Interviewer: The target is Multiubiquitin from Bradyrhizobium canariense: MNVSVADRSGPAEIFELEIEGRAVAWGHPTITTEEIARLGGWDPAQGVIMVDRENTERTLNPGERIEIKPGLGFGKRIRWKRG

The starting nanobody, numbered sequentially along its chain, is: QVQLQESGGGLVQPGGSLRLSCAASGSISRLAAMGWYRQDPGKGRELVALIYTNGFGSYAGSVKGRFTISRDNAKNTVYLEMSSLKPEDTAVYYCNAIRLSASGRFEFFWGQGTQVTVSS

Co-folded model of the target and the binder:
């Protein structure tokens, strides 16, 4: 049978992340610094910033594992440089 | 809507290999990810692997190193190459597609399932 299944009740555990202001679906309750960068489409060596509900920003450590919670946002680490 | 056509399941001995395929068609321009879940009778559905449009794949810990997810964007088809199969991998494998709607909500689509049996 080639009939498509358009929708089934109860998706498996899917977590929503905000990466660079975009919603991204993720299939695990935790995520690492490197996984965030790869989902966002940049080189993990560039680094990742996390912003929490209180707007506290920090750079994640290499290999760090983050528990996904509502209100967390992630972005590419951007350094201000003067030539 | 999104239509998913699975293939490649079967019976294999422990240590063997199988390749699952899933072709997506229909309203697929906004697919964010595709992947595979599996389910034993009487148990919940477990994520096996997801692959994103940029080619990044993520895996359940129980299959990492043994399974490889890949995609052919031109054919809108994803593959799960399973090696070093164990009896614990026996399950119905379901293709999954995740679409981001215009309103920003995720929509989930499922194939019909294909049986994988690992037994001597």
């Amino acid at each position: 049978m080639n009939v498509s299944v358009a929708d089934r009740s109860g998706p498996a555990e899917i977590f929503e992340l905000e990466i660079e202001g975009r919603a991204v679906a993720w299939g695990h309750p935790t995520i690492t610094t490197e996984e965030i960068a790869r989902l966002g489409g940049w080189d993990p060596a560039q680094g990742v910033i996390m912003v929490d509900r209180e707007n506290t920003e920090r750079t994640l450590n290499p290999g760090e594992r983050i528990e996904i919670k509502p209100g967390l946002g992630f972005g590419k680490r951007i350094r201000w440089k003067r030539g | 809507q999104v239509q998913l056509q699975e293939s490649g399941g079967g019976l294999v001995q422990p240590g063997g290999s199988l390749r699952l395929s899933c072709a997506a068609s229909g309203s697929i321009s906004r697919l964010a990810a595709m992947g595979w879940y599996r389910q034993d009778p009487g148990k919940g559905r477990e994520l096996v692997a997801l692959i994103y449009t940029n080619g990044f794949g993520s895996y359940a810990g129980s299959v990492k190193g043994r399974f490889t997810i890949s995609r052919d964007n031109a054919k809108n088809t994803v593959y799960l190459e399973m090696s070093s199969l164990k009896p614990e991998d026996t399950a119905v494998y379901y293709c999954n597609a995740i679409r981001l709607s215009a309103s920003g909500r995720f929509e989930f689509f499922w194939g019909q399932g294909t049986q994988v049996t690992v037994s001597s």

Every structure and effect here comes from computational prediction, not measurement.

Does F106L/F108L bind the target more tightly than the starting design does?

Designer: Yes, it is predicted to bind more tightly, and it becomes the working design. Both positions are in the binder's CDR3 loop. L106 keeps target E16, A23 and A25 but gives up V24, while L108 keeps target I14 and gives up P11. The binder shifts, bringing its R45 against target A12 and forming hydrogen bonds from its Y37 to the target's E13 backbone and from its S58 to target H28. The smaller side chains may let it settle better.

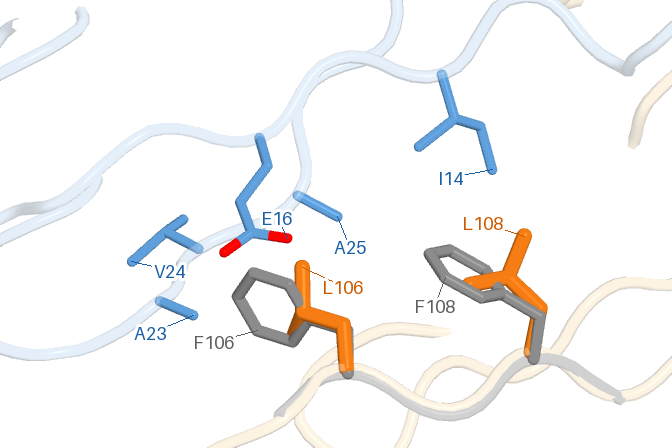
F106L/F108L near target I14, E16, A23, V24 and A25, with the old binder laid onto the new pose, old side chains gray, new ones orange and target residues blue. These views use one predicted model apiece and draw its polar contacts as dashes; a bond that most other predictions lack is treated as absent in the text.

Interviewer: What is the expected effect of L50F/Y59F?

Designer: It is expected to diminish binding sharply. In the working design's CDR2, L50 grazes target G27, and Y59 makes a backbone hydrogen bond to target H28. The candidate has no reliable pose, so contacts cannot show whether the added ring or the missing hydroxyl matters.

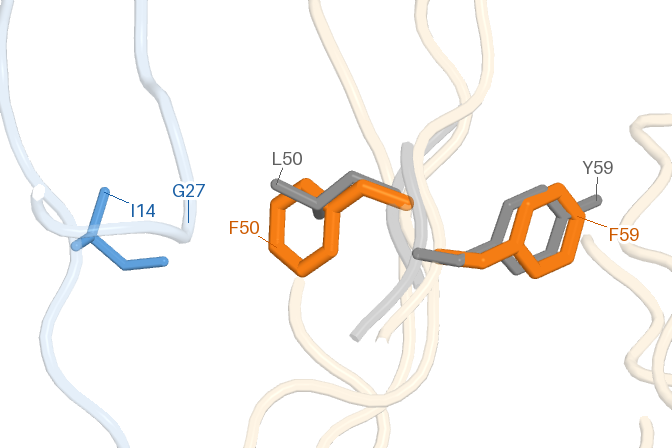
L50F/Y59F beside target I14 and G27.

Interviewer: Does Y52F/G104F gain or lose affinity?

Designer: It loses a great deal of predicted affinity. Binder Y52, in CDR2, lies against target W26 and L39 and hydrogen-bonds to the A25 backbone. Phenylalanine has no hydroxyl for that bond. In CDR3, a flexible glycine that only brushes target A23 also becomes bulky. Either change could hurt, and the candidate cannot be placed confidently.

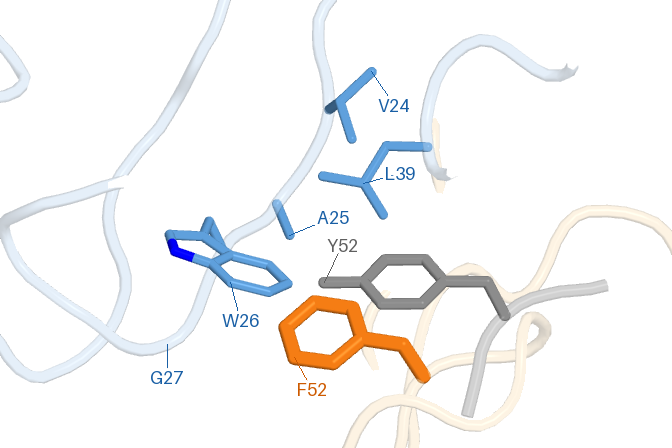
Y52F with target V24, A25, W26, G27 and L39.

Interviewer: Does S58D/A102R make the binder stick better?

Designer: No, predicted binding stays roughly where it is, and the pair is not kept. In CDR2, D58 touches target W26 and hydrogen-bonds to H28 as serine does, but puts a negative charge near target E35. Binder position 102 has no lasting contact either way. The bond from binder Y37 to the target's E13 backbone disappears.

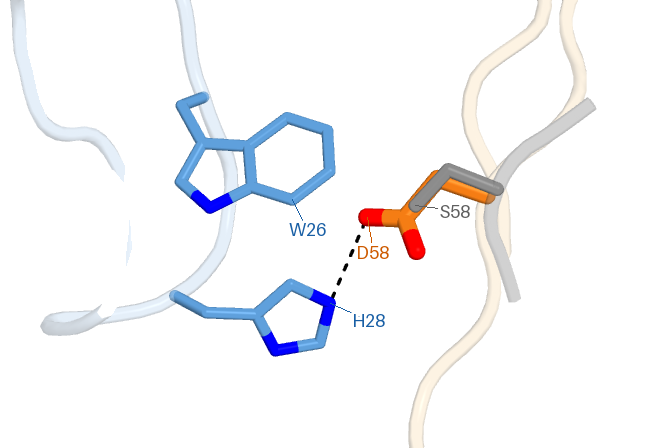
S58D next to target W26 and H28.

Interviewer: Would Y59N/L106H make the binder better?

Designer: Probably not; it looks far worse in the prediction. H106 trades contact with target A23 for V24 and adds hydrogen bonds to target E16 and the backbones of V5 and A25. However, binder positions 58 and 59 both lose their bonds to target H28, and Y37 loses its bond to target E13. The CDR3 gains apparently fail to make up for this.

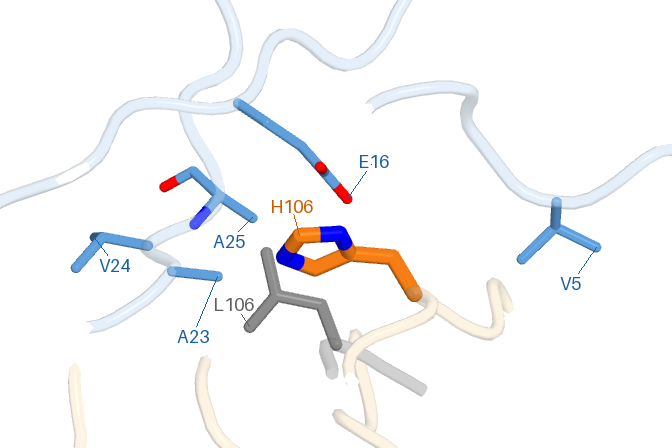
L106H among target V5, E16, A23, V24 and A25.

Interviewer: I need a binder at least as good as the working design. Does Y52D/L108P clear that bar?

Designer: No, it is predicted to fall far short, with no dependable pose. Aspartate lacks the ring that binder Y52 sets against target W26 and L39. Proline may distort CDR3 where L108 meets target I14. The two effects cannot be separated.

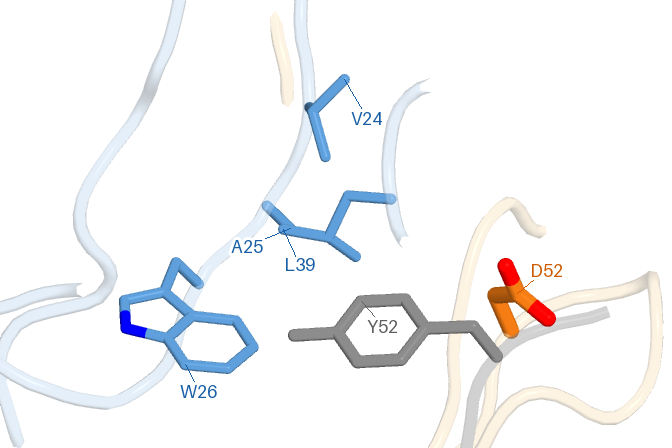
Y52D facing target V24, A25, W26 and L39.

Interviewer: Does S58K/L106F bind more tightly than the working design?

Designer: No, it is predicted to bind much less tightly, and its placement is uncertain. A long, charged lysine may not fit where binder S58 meets target W26 and H28. F106 restores the starting residue beside target E16, A23 and A25, but that reversal could contribute too.

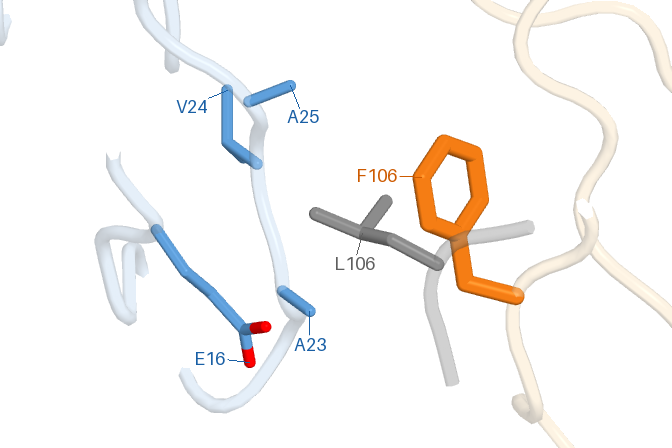
L106F laid onto the earlier pose, near target E16, A23, V24 and A25.

Interviewer: What should Y52D/Y59R do to binding?

Designer: It is expected to diminish binding greatly. D52 only skims target L39, losing tyrosine's contact with W26 and its bond to the A25 backbone. R59 retains the backbone bond to target H28, which needs no particular side chain. The binder shifts, however, breaking the bonds from its N54 to the target's R38 backbone and from its S58 to target H28. This suggests that Y52 helps seat CDR2.

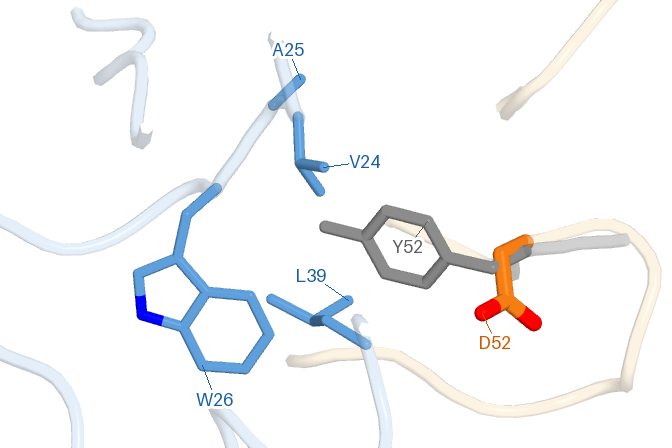
Y52D alongside target V24, A25, W26 and L39.

Interviewer: Tell me whether L106W/L108I gains or loses affinity.

Designer: It loses predicted affinity. W106 keeps leucine's partners, reaches target V3 and V24, and hydrogen-bonds to E16. I108 adds target V5 to I14. Yet binder L47 no longer rests on target H28, and binder S58 and Y37 lose their hydrogen bonds. A larger CDR3 footprint seems to come at the expense of the fit elsewhere.

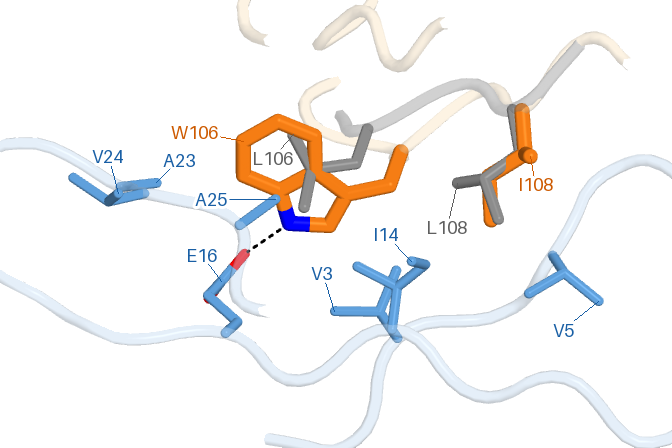
L106W/L108I, with the old binder laid onto the new pose, near target V3, V5, I14, E16 and A23 to A25.

Interviewer: Does N54E/Y59L/G104E/L106F improve the binder's grip?

Designer: No, modelled binding is much worse. E54 loses the bond to the target's R38 backbone, L59 loses the one to target H28, and E104 finds no stable partner. F106 adds target V24, but binder Y37 leaves target A12 and binder S58 stops bonding to H28. The glutamates thus add charge without forming any lasting salt bridge to the target.

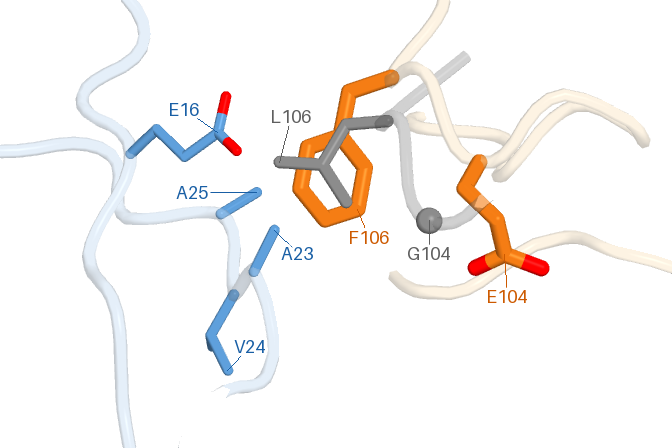
L106F/G104E near target E16, A23, V24 and A25.

Interviewer: Would Y52S/S58L be an improvement?

Designer: Probably not; the prediction is far worse and gives no trustworthy pose. Serine is probably too short to cover target W26 and L39 as binder Y52 does, and the L58 side chain cannot hydrogen-bond to target H28.

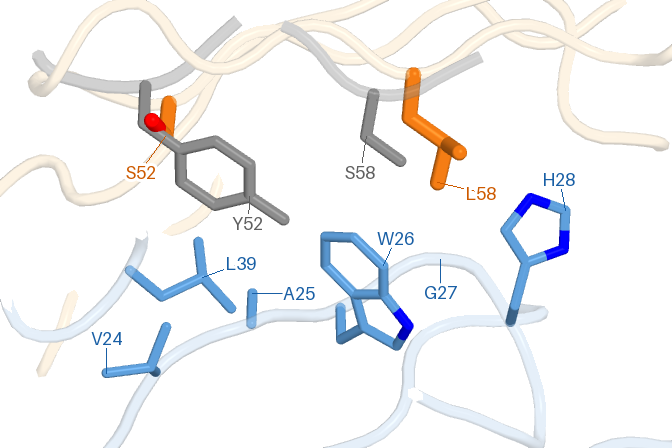
Y52S/S58L with target V24 to H28 and L39.

Interviewer: Is A33N/I98V/L106F/L108H at least as good as the working design?

Designer: No, it is computed to fall well short. Binder A33, in CDR1, has no regular contact, while I98, L106 and L108 together cover target I14, E16, A23 and A25. Reshaping all three may spoil that fit, but without a credible pose the cause stays open.

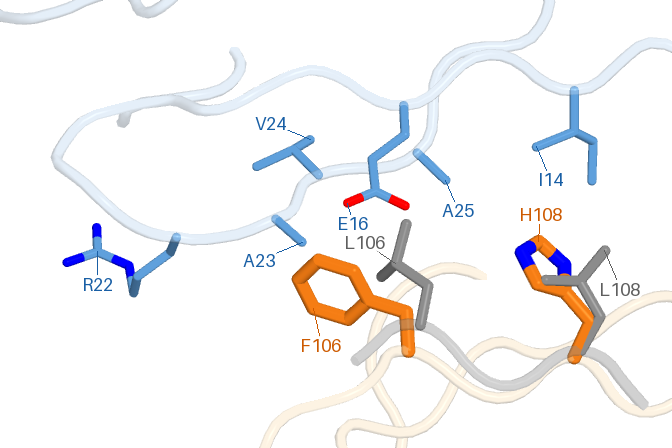
L106F/L108H laid onto the earlier pose, near target I14, E16 and R22 to A25.

Interviewer: Does Y52M/L108V bind more tightly?

Designer: No, far less tightly by prediction, with no clear placement. Methionine is hydrophobic, which might suit target W26 and L39, but it has neither tyrosine's flat ring nor its hydroxyl. Valine shortens the side chain that reaches target I14.

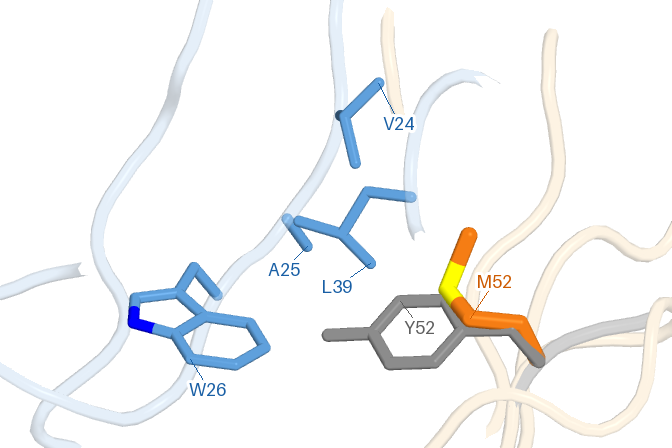
Y52M laid onto the earlier pose, beside target V24, A25, W26 and L39.

Interviewer: What effect do you expect from Y52V/L106Y?

Designer: It is expected to weaken binding severely. Valine removes the ring against target W26 and L39 and the group that bonds to the A25 backbone. Y106 puts more bulk where leucine meets target E16, A23 and A25. No convincing pose emerges to distinguish these possible causes.

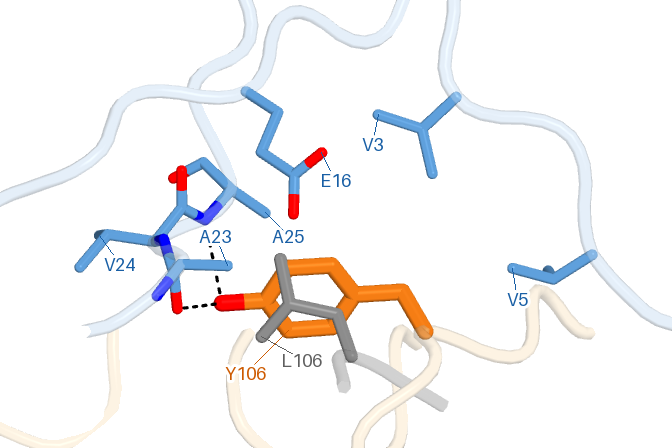
L106Y among target V3, V5, E16 and A23 to A25.

Interviewer: Does affinity rise or fall with G57T/S58T?

Designer: Predicted affinity rises, and both CDR2 mutations join the working design. T58 keeps serine's contact with target W26 and its bond to H28, and now nestles against H28 as well. Threonine retains a hydroxyl and adds a methyl group, which plausibly suits these two rings. T57 has no persistent contact but might stiffen the loop, so the credit is unresolved. The gain comes despite losing the bond from binder Y37 to target E13.

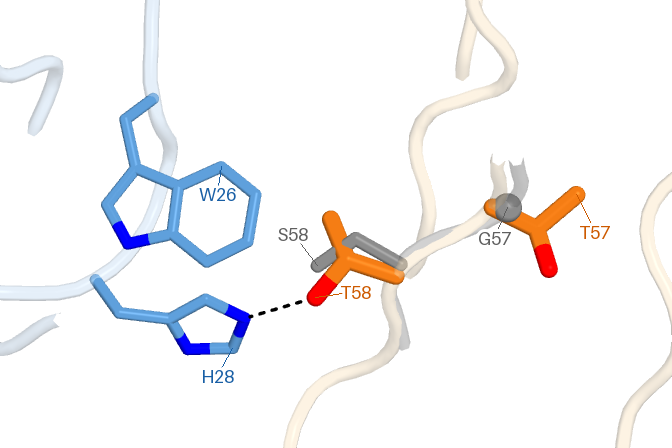
G57T/S58T beside target W26 and H28.

Interviewer: Does T58S/Y59A/L100Q/L106Y make this working design stick better?

Designer: No, it makes predicted binding much worse, and the pose is unreliable. Near target H28, it removes the binder's T58 methyl group and Y59 ring. In CDR3, L100, which lightly touches target A23, turns polar, and a ring replaces L106, now against target E16, A23, V24 and A25. No single mutation can be blamed.

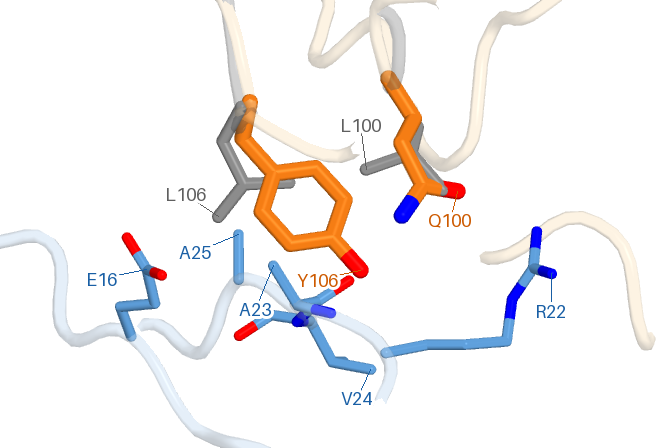
L100Q/L106Y laid onto the earlier pose, near target E16 and R22 to A25.

Interviewer: Would T53S/I98V/L108Y/F109W make the binder better?

Designer: Probably, yes; predicted binding improves, and all four are carried forward. Y108 keeps leucine's contact with target I14, adds A25 and hydrogen-bonds to E16. A ring tipped with a hydroxyl suits a nonpolar patch beside an acid. V98 touches target A25 as isoleucine does, and binder positions 53 and 109 have no consistent contact before or after. Y108 offers the most visible explanation, but no candidate isolates it.

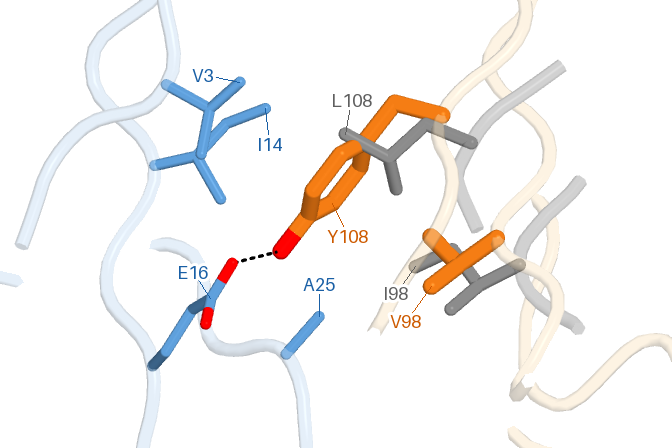
I98V/L108Y with target V3, I14, E16 and A25.

Interviewer: Does T58M/G104V at least match the working design?

Designer: No, it is predicted to fall far below it. M58 still touches target W26 and picks up G27, but loses both packing and hydrogen bonding with H28. V104, like glycine, only brushes target A23. The pose shifts, taking binder L47 off target H28 and binder Y108 off target A25. The weakened hold on H28 is a plausible cause.

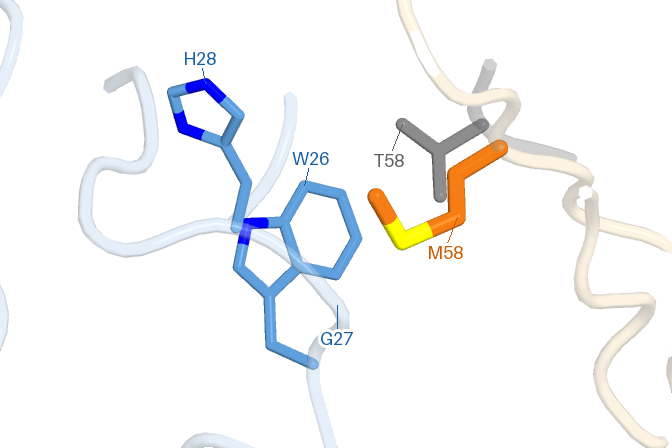
T58M next to target W26, G27 and H28.

Interviewer: Which design is best overall?

Designer: The one carrying T53S/G57T/S58T/I98V/F106L/F108Y/F109W. It is predicted to bind far better than the start, with a confidently modelled interface: QVQLQESGGGLVQPGGSLRLSCAASGSISRLAAMGWYRQDPGKGRELVALIYSNGFTTYAGSVKGRFTISRDNAKNTVYLEMSSLKPEDTAVYYCNAVRLSASGRLEYWWGQGTQVTVSS

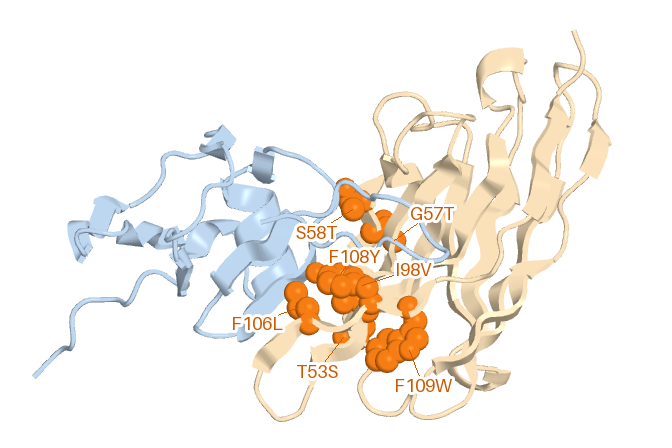
The whole final complex, with the target pale blue, the binder pale orange and side chains that differ from the start as orange spheres.

Interviewer: What does this target want from a binder?

Designer: In CDR2, the predictions favor tyrosine at 52, covering target W26 and L39 and bonding to the A25 backbone, and a small hydrogen-bonding residue such as threonine at 58, against target W26 and H28. Binder N54 bonds to the backbone of R38 in the target's helix, and binder F56 lays its ring against target W26, E35, R38 and L39.

In CDR3, they favor a compact hydrophobic residue at 98 on target A25, leucine at 106 across the target's strands, and tyrosine at 108 reaching target I14 and E16. The framework contributes too: Y37, R45 and W110 meet the target stretch from R8 to I14, and binder L47 rests on target G27 and H28.

They disfavor replacing binder Y52, Y59 or G104, putting longer side chains at 58, or putting rings at 106, although these mutations always come with others, so each warning is an inference. Extra CDR3 contacts do not appear to pay when the binder loses its hold around target H28.